The starting design is a nanobody modelled against a bacterial helix-turn-helix protein, which it meets with framework residues, CDR2 and CDR3. Nothing here is measured in a lab: the structures and the effect of every mutation are computed.

Target sequence: MTIPAHRIAFGERLRTLRRELGWSSQEAFAHHVGLDRTYISGLERGSRNPTLDVIVKLAHGLDVKPAELLSTIY

Starting nanobody: QVQLVESGGGLVQVGGSLRLSCVVSGSVFNVKSMGWYRQAPGKRREMVADIYSDGKIYYAGSVKGRFTISRDNAKKTSYLQMNNVKPEDTGVYYCRLTSKSRYWGQGTQVTVSS

Numbering runs sequentially along each chain, not by an antibody scheme. In the framework, Arg44 and Glu46 rest against target Leu21, and Arg44 forms a salt bridge with target Glu68 while lying near the like-charged Arg13. Binder Met47 makes a backbone hydrogen bond with Leu21 and covers target Gly22 and Trp23. Binder Ala60 meets Gly22, and the backbone of binder Gly61 hydrogen-bonds to target Ser24.

In CDR2, Tyr52, Asp54, Lys56 and Tyr58 surround target His31. Tyr52 also hydrogen-bonds to target His32, and Tyr58 lies against target Glu27 and Ala28. In CDR3, Arg102 pairs with target Asp63 and hydrogen-bonds to the backbone of target His60. Each trial mutates the current lead, the best design so far, and is compared with it.

Trial 1. Is predicted binding better after Thr98Glu, Ser99Ala and Arg102Lys, or not?

Result: Better, yes, and this becomes the current lead. All three lie in CDR3. Lys102 keeps the arginine's links to target His60 and Asp63. Glu98 grazes target His32, where threonine had no lasting contact, and position 99 stays out of contact. Binder Lys32 gains a hydrogen bond to the His32 backbone. No single mutation can be credited.

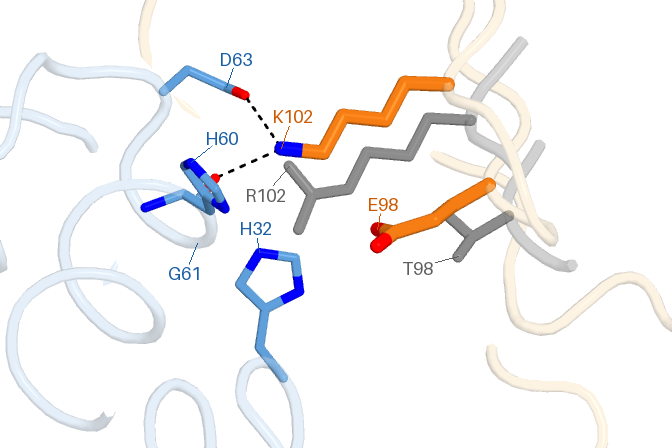
Arg102Lys and Thr98Glu near target His32, His60 and Asp63, with old side chains gray, new ones orange and target residues blue. Each close-up shows one of several predicted models, with close polar atoms joined by dashes; the discussion ignores those that don't recur across predictions.

Trial 2. Do Asp50Tyr, Tyr58Asp and Arg96Phe make this a weaker predicted binder?

Result: Yes, much weaker. Tyr50 presses against target Trp23 and His32, which aspartate only brushed, but Asp58 loses the tyrosine's contact with His31, and Phe96 cannot replace the arginine's salt bridge to Asp63. Binder Lys32 and Asp54 lose their hydrogen bonds, and Lys102 its salt bridge. The added packing apparently cannot offset these losses.

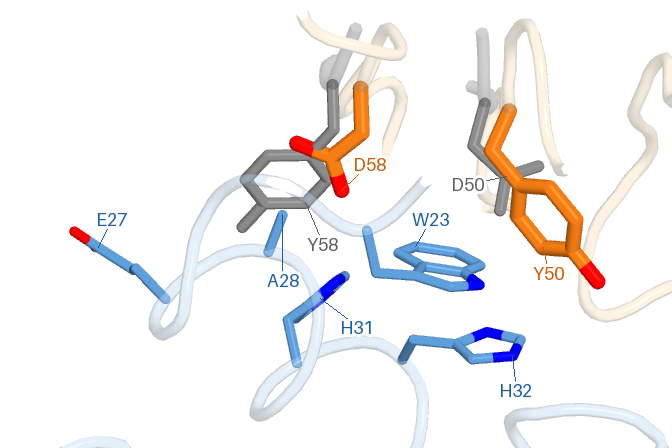
Tyr58Asp and Asp50Tyr beside target Trp23, Glu27, Ala28, His31 and His32.

Trial 3. Is predicted binding preserved, improved or reduced following Asp50Ala?

Result: Improved, and the mutation is carried forward. This CDR2 aspartate only skims target Trp23 and His32, and alanine makes no lasting contact. The likely benefit is removing a charge that gives up surrounding water without gaining a good partner.

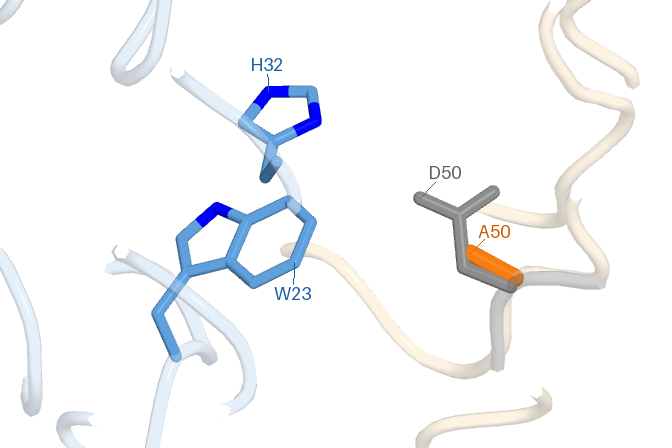
Asp50Ala beside target Trp23 and His32.

Trial 4. Is the combination of Tyr52Thr, Asp54Asn, Tyr58His and Glu98Gln a predicted upgrade?

Result: No, a large downgrade. The nanobody no longer has a reliable placement, so new contacts cannot be read. In the current lead, the two tyrosines cover target Ala28, His31 and His32. Smaller side chains probably cover less, though the loss of two acids may also matter.

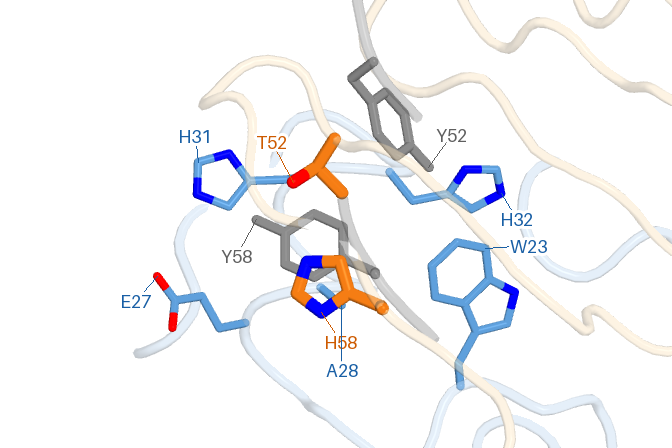
Tyr52Thr and Tyr58His with target Trp23, Glu27, Ala28, His31 and His32.

Trial 5. After Tyr52Ala, Tyr58Arg and Glu98Asp, is modelled binding better, or not?

Result: Not. It is far worse, and the docking is uncertain. Alanine removes the ring and hydroxyl that meet target His31 and His32, while arginine puts a flexible charge where a flat ring lay against Ala28. The effect of shortening Glu98 cannot be separated from these.

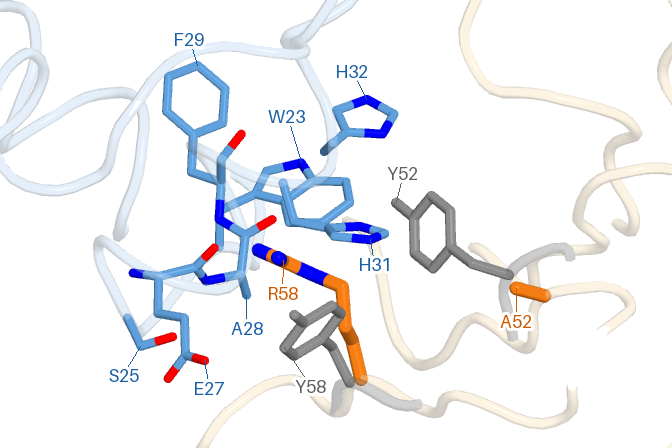
Tyr58Arg and Tyr52Ala laid onto the earlier design's pose, near target Glu27, Ala28, His31 and His32.

Trial 6. Would Tyr52Asn, Asp54Leu and Lys56His be expected to weaken binding?

Result: Yes, greatly, and no dependable arrangement emerges. All three original residues touch target His31. Leucine's side chain cannot supply the hydrogen bond of Asp54, and asparagine offers less surface than Tyr52, so retaining Tyr58 seems insufficient.

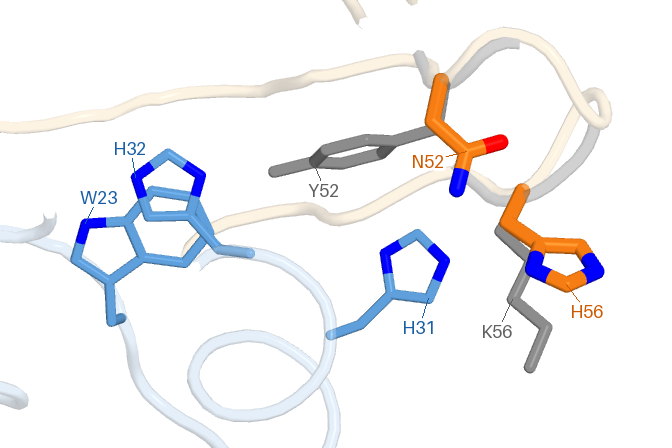
Tyr52Asn and Lys56His laid onto the earlier design's pose, with target Trp23, His31 and His32.

Trial 7. Following Tyr52Ile, Asp54Asn, Tyr58Val and Arg96Leu, is computed binding preserved, improved or reduced?

Result: Sharply reduced, with the binder's position unresolved. Isoleucine and valine are hydrophobic but lack the tyrosines' flat faces and hydroxyls, and leucine cannot pair with target Asp63 as Arg96 does. Both loops change, so either could be responsible.

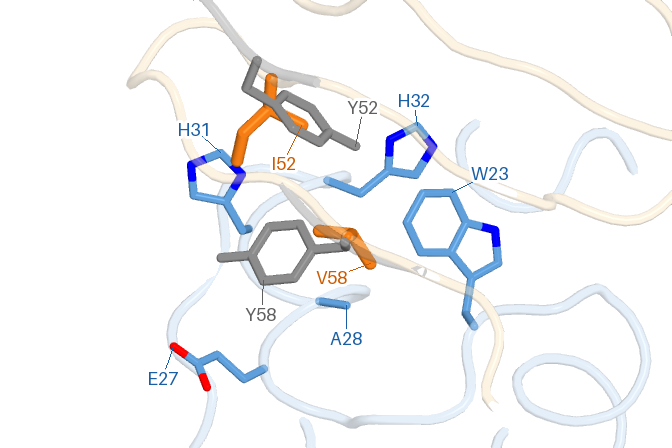
Tyr52Ile and Tyr58Val laid onto the earlier design's pose, near target Ala28, His31 and His32.

Trial 8. Do Phe29Ser, Arg96Lys, Ala99Ser and Ser101Asp amount to a predicted upgrade?

Result: Yes, an upgrade, and all four enter the current lead. Lys96 retains the salt bridge to target Asp63. Position 29 in CDR1 and positions 99 and 101 in CDR3 have no persistent target contact before or after. The contacts do not explain the gain.

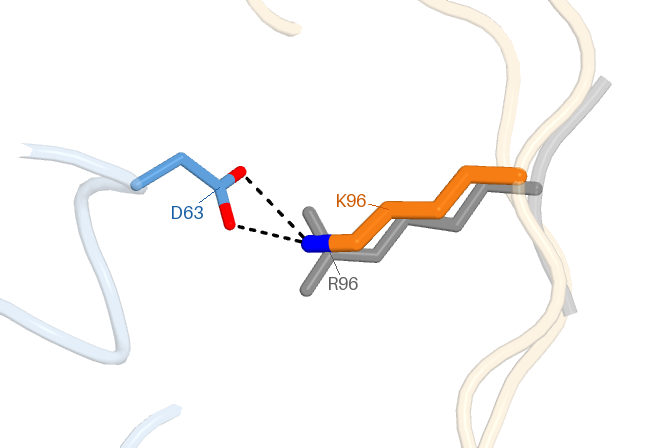
Arg96Lys beside target Asp63.

Trial 9. Is binding predicted to be better after Tyr52Val, Asp54Gly and Lys102Gln, or not?

Result: Not. It is much worse, and the complex cannot be placed with confidence. Valine and glycine remove the side chains that hydrogen-bond to target His32 and His31. Glutamine can donate a hydrogen bond but lacks the charge that pairs Lys102 with Asp63.

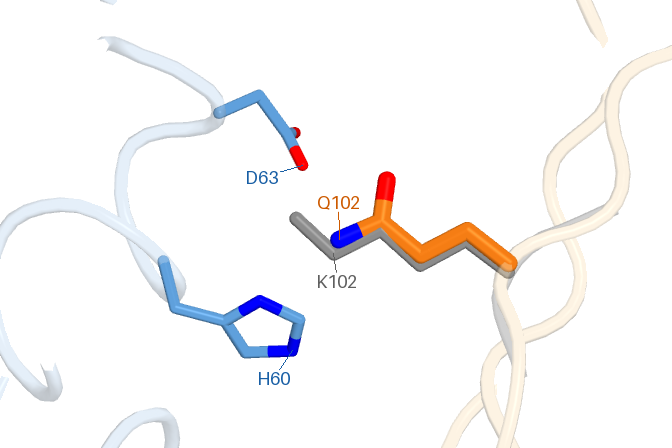
Lys102Gln laid onto the earlier design's pose, beside target His60 and Asp63.

Trial 10. Does Glu98Tyr make the nanobody a weaker predicted binder?

Result: Yes, far weaker, with no trustworthy docking. Glu98 only grazes target His32 and His60, yet this mutation alone is enough. The starting design docks with threonine here, so a bulky ring crowding the site or reshaping CDR3 is a plausible cause, perhaps compounded by losing the charge.

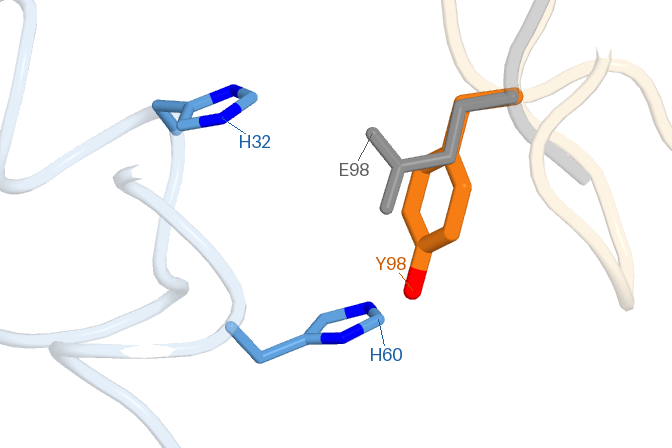
Glu98Tyr laid onto the earlier design's pose, with target His32 and His60.

Trial 11. Is expected binding preserved, improved or reduced following Tyr52His, Asp54Asn and Tyr58Phe?

Result: Greatly reduced, although most contacts survive. Binder His52 still lies against target His31 and His32, Asn54 hydrogen-bonds to His31, and Phe58 covers Ala28 and His31. Lys102 even adds packing against Asp63. The visible loss is the hydrogen bond from Tyr52 to His32, but the missing charge at 54 or hydroxyl at 58 could also contribute.

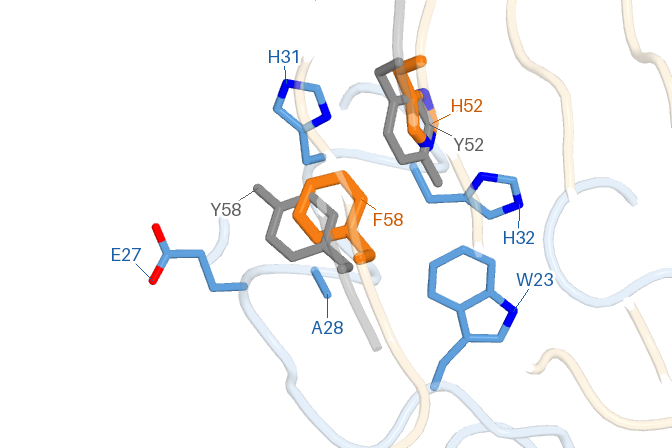
Tyr58Phe and Tyr52His near target Trp23, Ala28, His31 and His32.

Trial 12. Is the set Tyr52Ile, Tyr58Gly and Lys102Glu an upgrade in the prediction?

Result: No, a steep downgrade, leaving the binding geometry undetermined. Both rings around target His31 disappear, and the lysine paired with target Asp63 becomes an acid that would probably repel it.

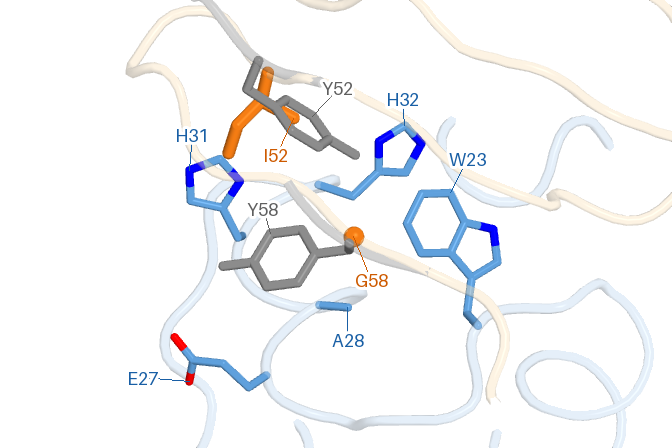
Tyr52Ile and Tyr58Gly laid onto the earlier design's pose, near target Ala28, His31 and His32.

Trial 13. With Ala50Asp, Lys96Arg, Ser99Ala and Asp101Lys, is predicted binding better, or not?

Result: Not. It is worse. Asp50 again brushes target Trp23 and His32, and Arg96 grazes His32 instead of pairing with Asp63. Positions 99 and 101 remain out of contact, while binder Lys32 gains a hydrogen bond to the His32 backbone. The decline fits the earlier preference for Ala50, though the lost salt bridge may share the blame.

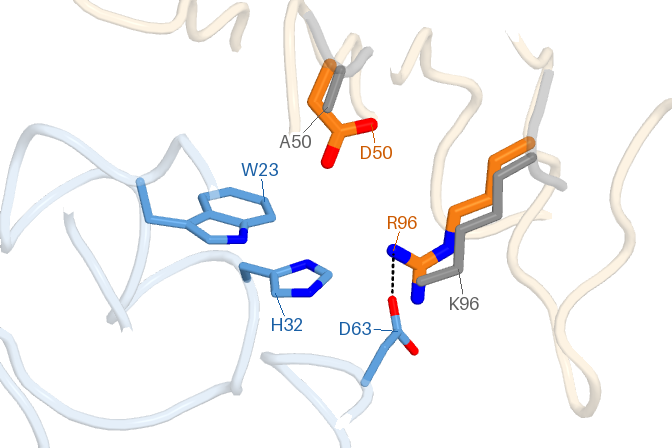
Lys96Arg and Ala50Asp with target Trp23, His32 and Asp63.

Trial 14. Is the binder predicted to be weaker with Asp54Leu, Lys56Tyr and Lys102Asn?

Result: Yes, much weaker, and its orientation is uncertain. The mutations remove the hydrogen bond to target His31, replace the lysine resting on it, and take a positive charge from Asp63. Keeping Tyr52 and Tyr58 does not rescue the design.

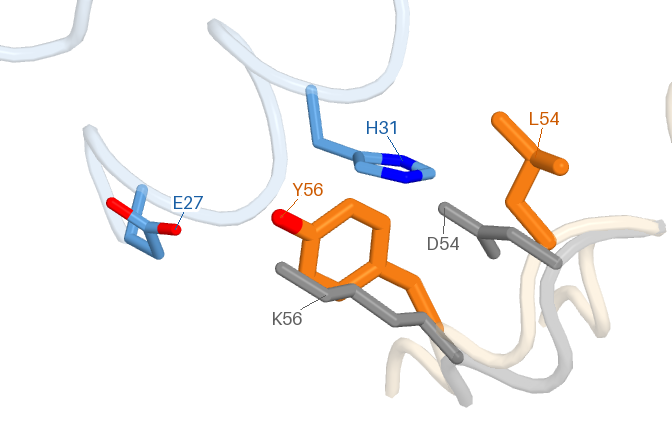
Lys56Tyr and Asp54Leu laid onto the earlier design's pose, with target Glu27 and His31.

Trial 15. Does Asp54Ser preserve, improve or reduce modelled binding?

Result: It reduces it. Aspartate hydrogen-bonds to target His31, whereas serine makes no lasting contact. This single mutation shows that Asp54 contributes, probably because its longer, charged side chain reaches the histidine.

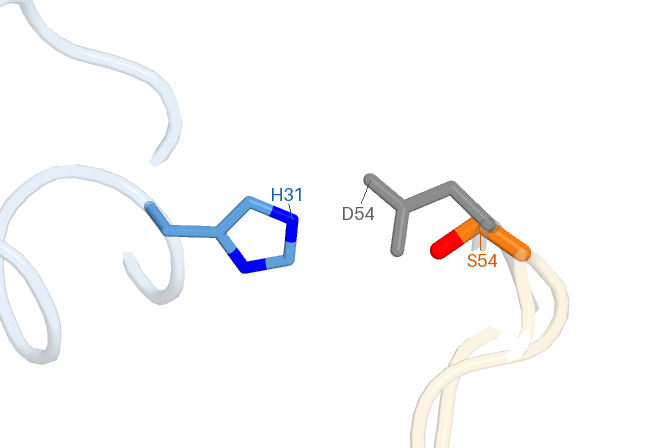
Asp54Ser beside target His31.

Trial 16. Are Lys96Arg, Glu98His and Lys102Arg together a predicted upgrade?

Result: No, a large downgrade. Arg96 keeps its salt bridge to target Asp63, while Arg102 loses its own but still holds target His60. Binder His98 loses the glutamate's light contacts with His32 and His60. Arg102 does pair with Asp63 in the starting design, so its surroundings, perhaps another ring at 98, seem to matter.

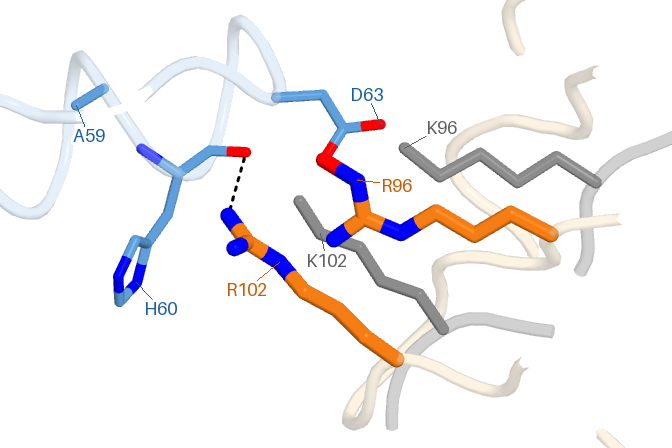
Lys102Arg and Lys96Arg with target Ala59, His60 and Asp63.

The best design overall comes from trial 8. It carries Phe29Ser, Asp50Ala, Arg96Lys, Thr98Glu, Ser101Asp and Arg102Lys, with position 99 back at serine. Its modelled interface is confident, and its predicted binding is far better than that of the start.

Final sequence: QVQLVESGGGLVQVGGSLRLSCVVSGSVSNVKSMGWYRQAPGKRREMVAAIYSDGKIYYAGSVKGRFTISRDNAKKTSYLQMNNVKPEDTGVYYCKLESKDKYWGQGTQVTVSS

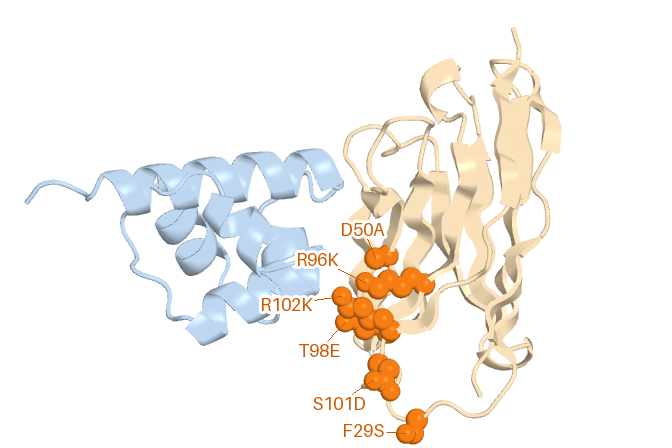
The whole final complex, with the target pale blue, the binder pale orange and side chains that differ from the start as orange spheres.

For this target, the predictions favor a CDR2 that encloses target His31 and His32: tyrosines at 52 and 58, a hydrogen-bonding aspartate at 54 and lysine at 56. Every trial replacing either tyrosine fares far worse, though always alongside other mutations. Position 50 does better with small, neutral alanine than with aspartate.

In CDR3, they favor positive side chains at 96 and 102 facing target Asp63, both lysines in the best design, with glutamate at 98. Framework positions 44, 46, 47, 60 and 61 hold the target's Leu21 to Ser24 stretch and Glu68, but no trial tests them. The changes to avoid, on these predictions, are stripping rings or hydrogen bonds from around the target histidines, removing the positive charges near Asp63, and placing a bulky ring at 98.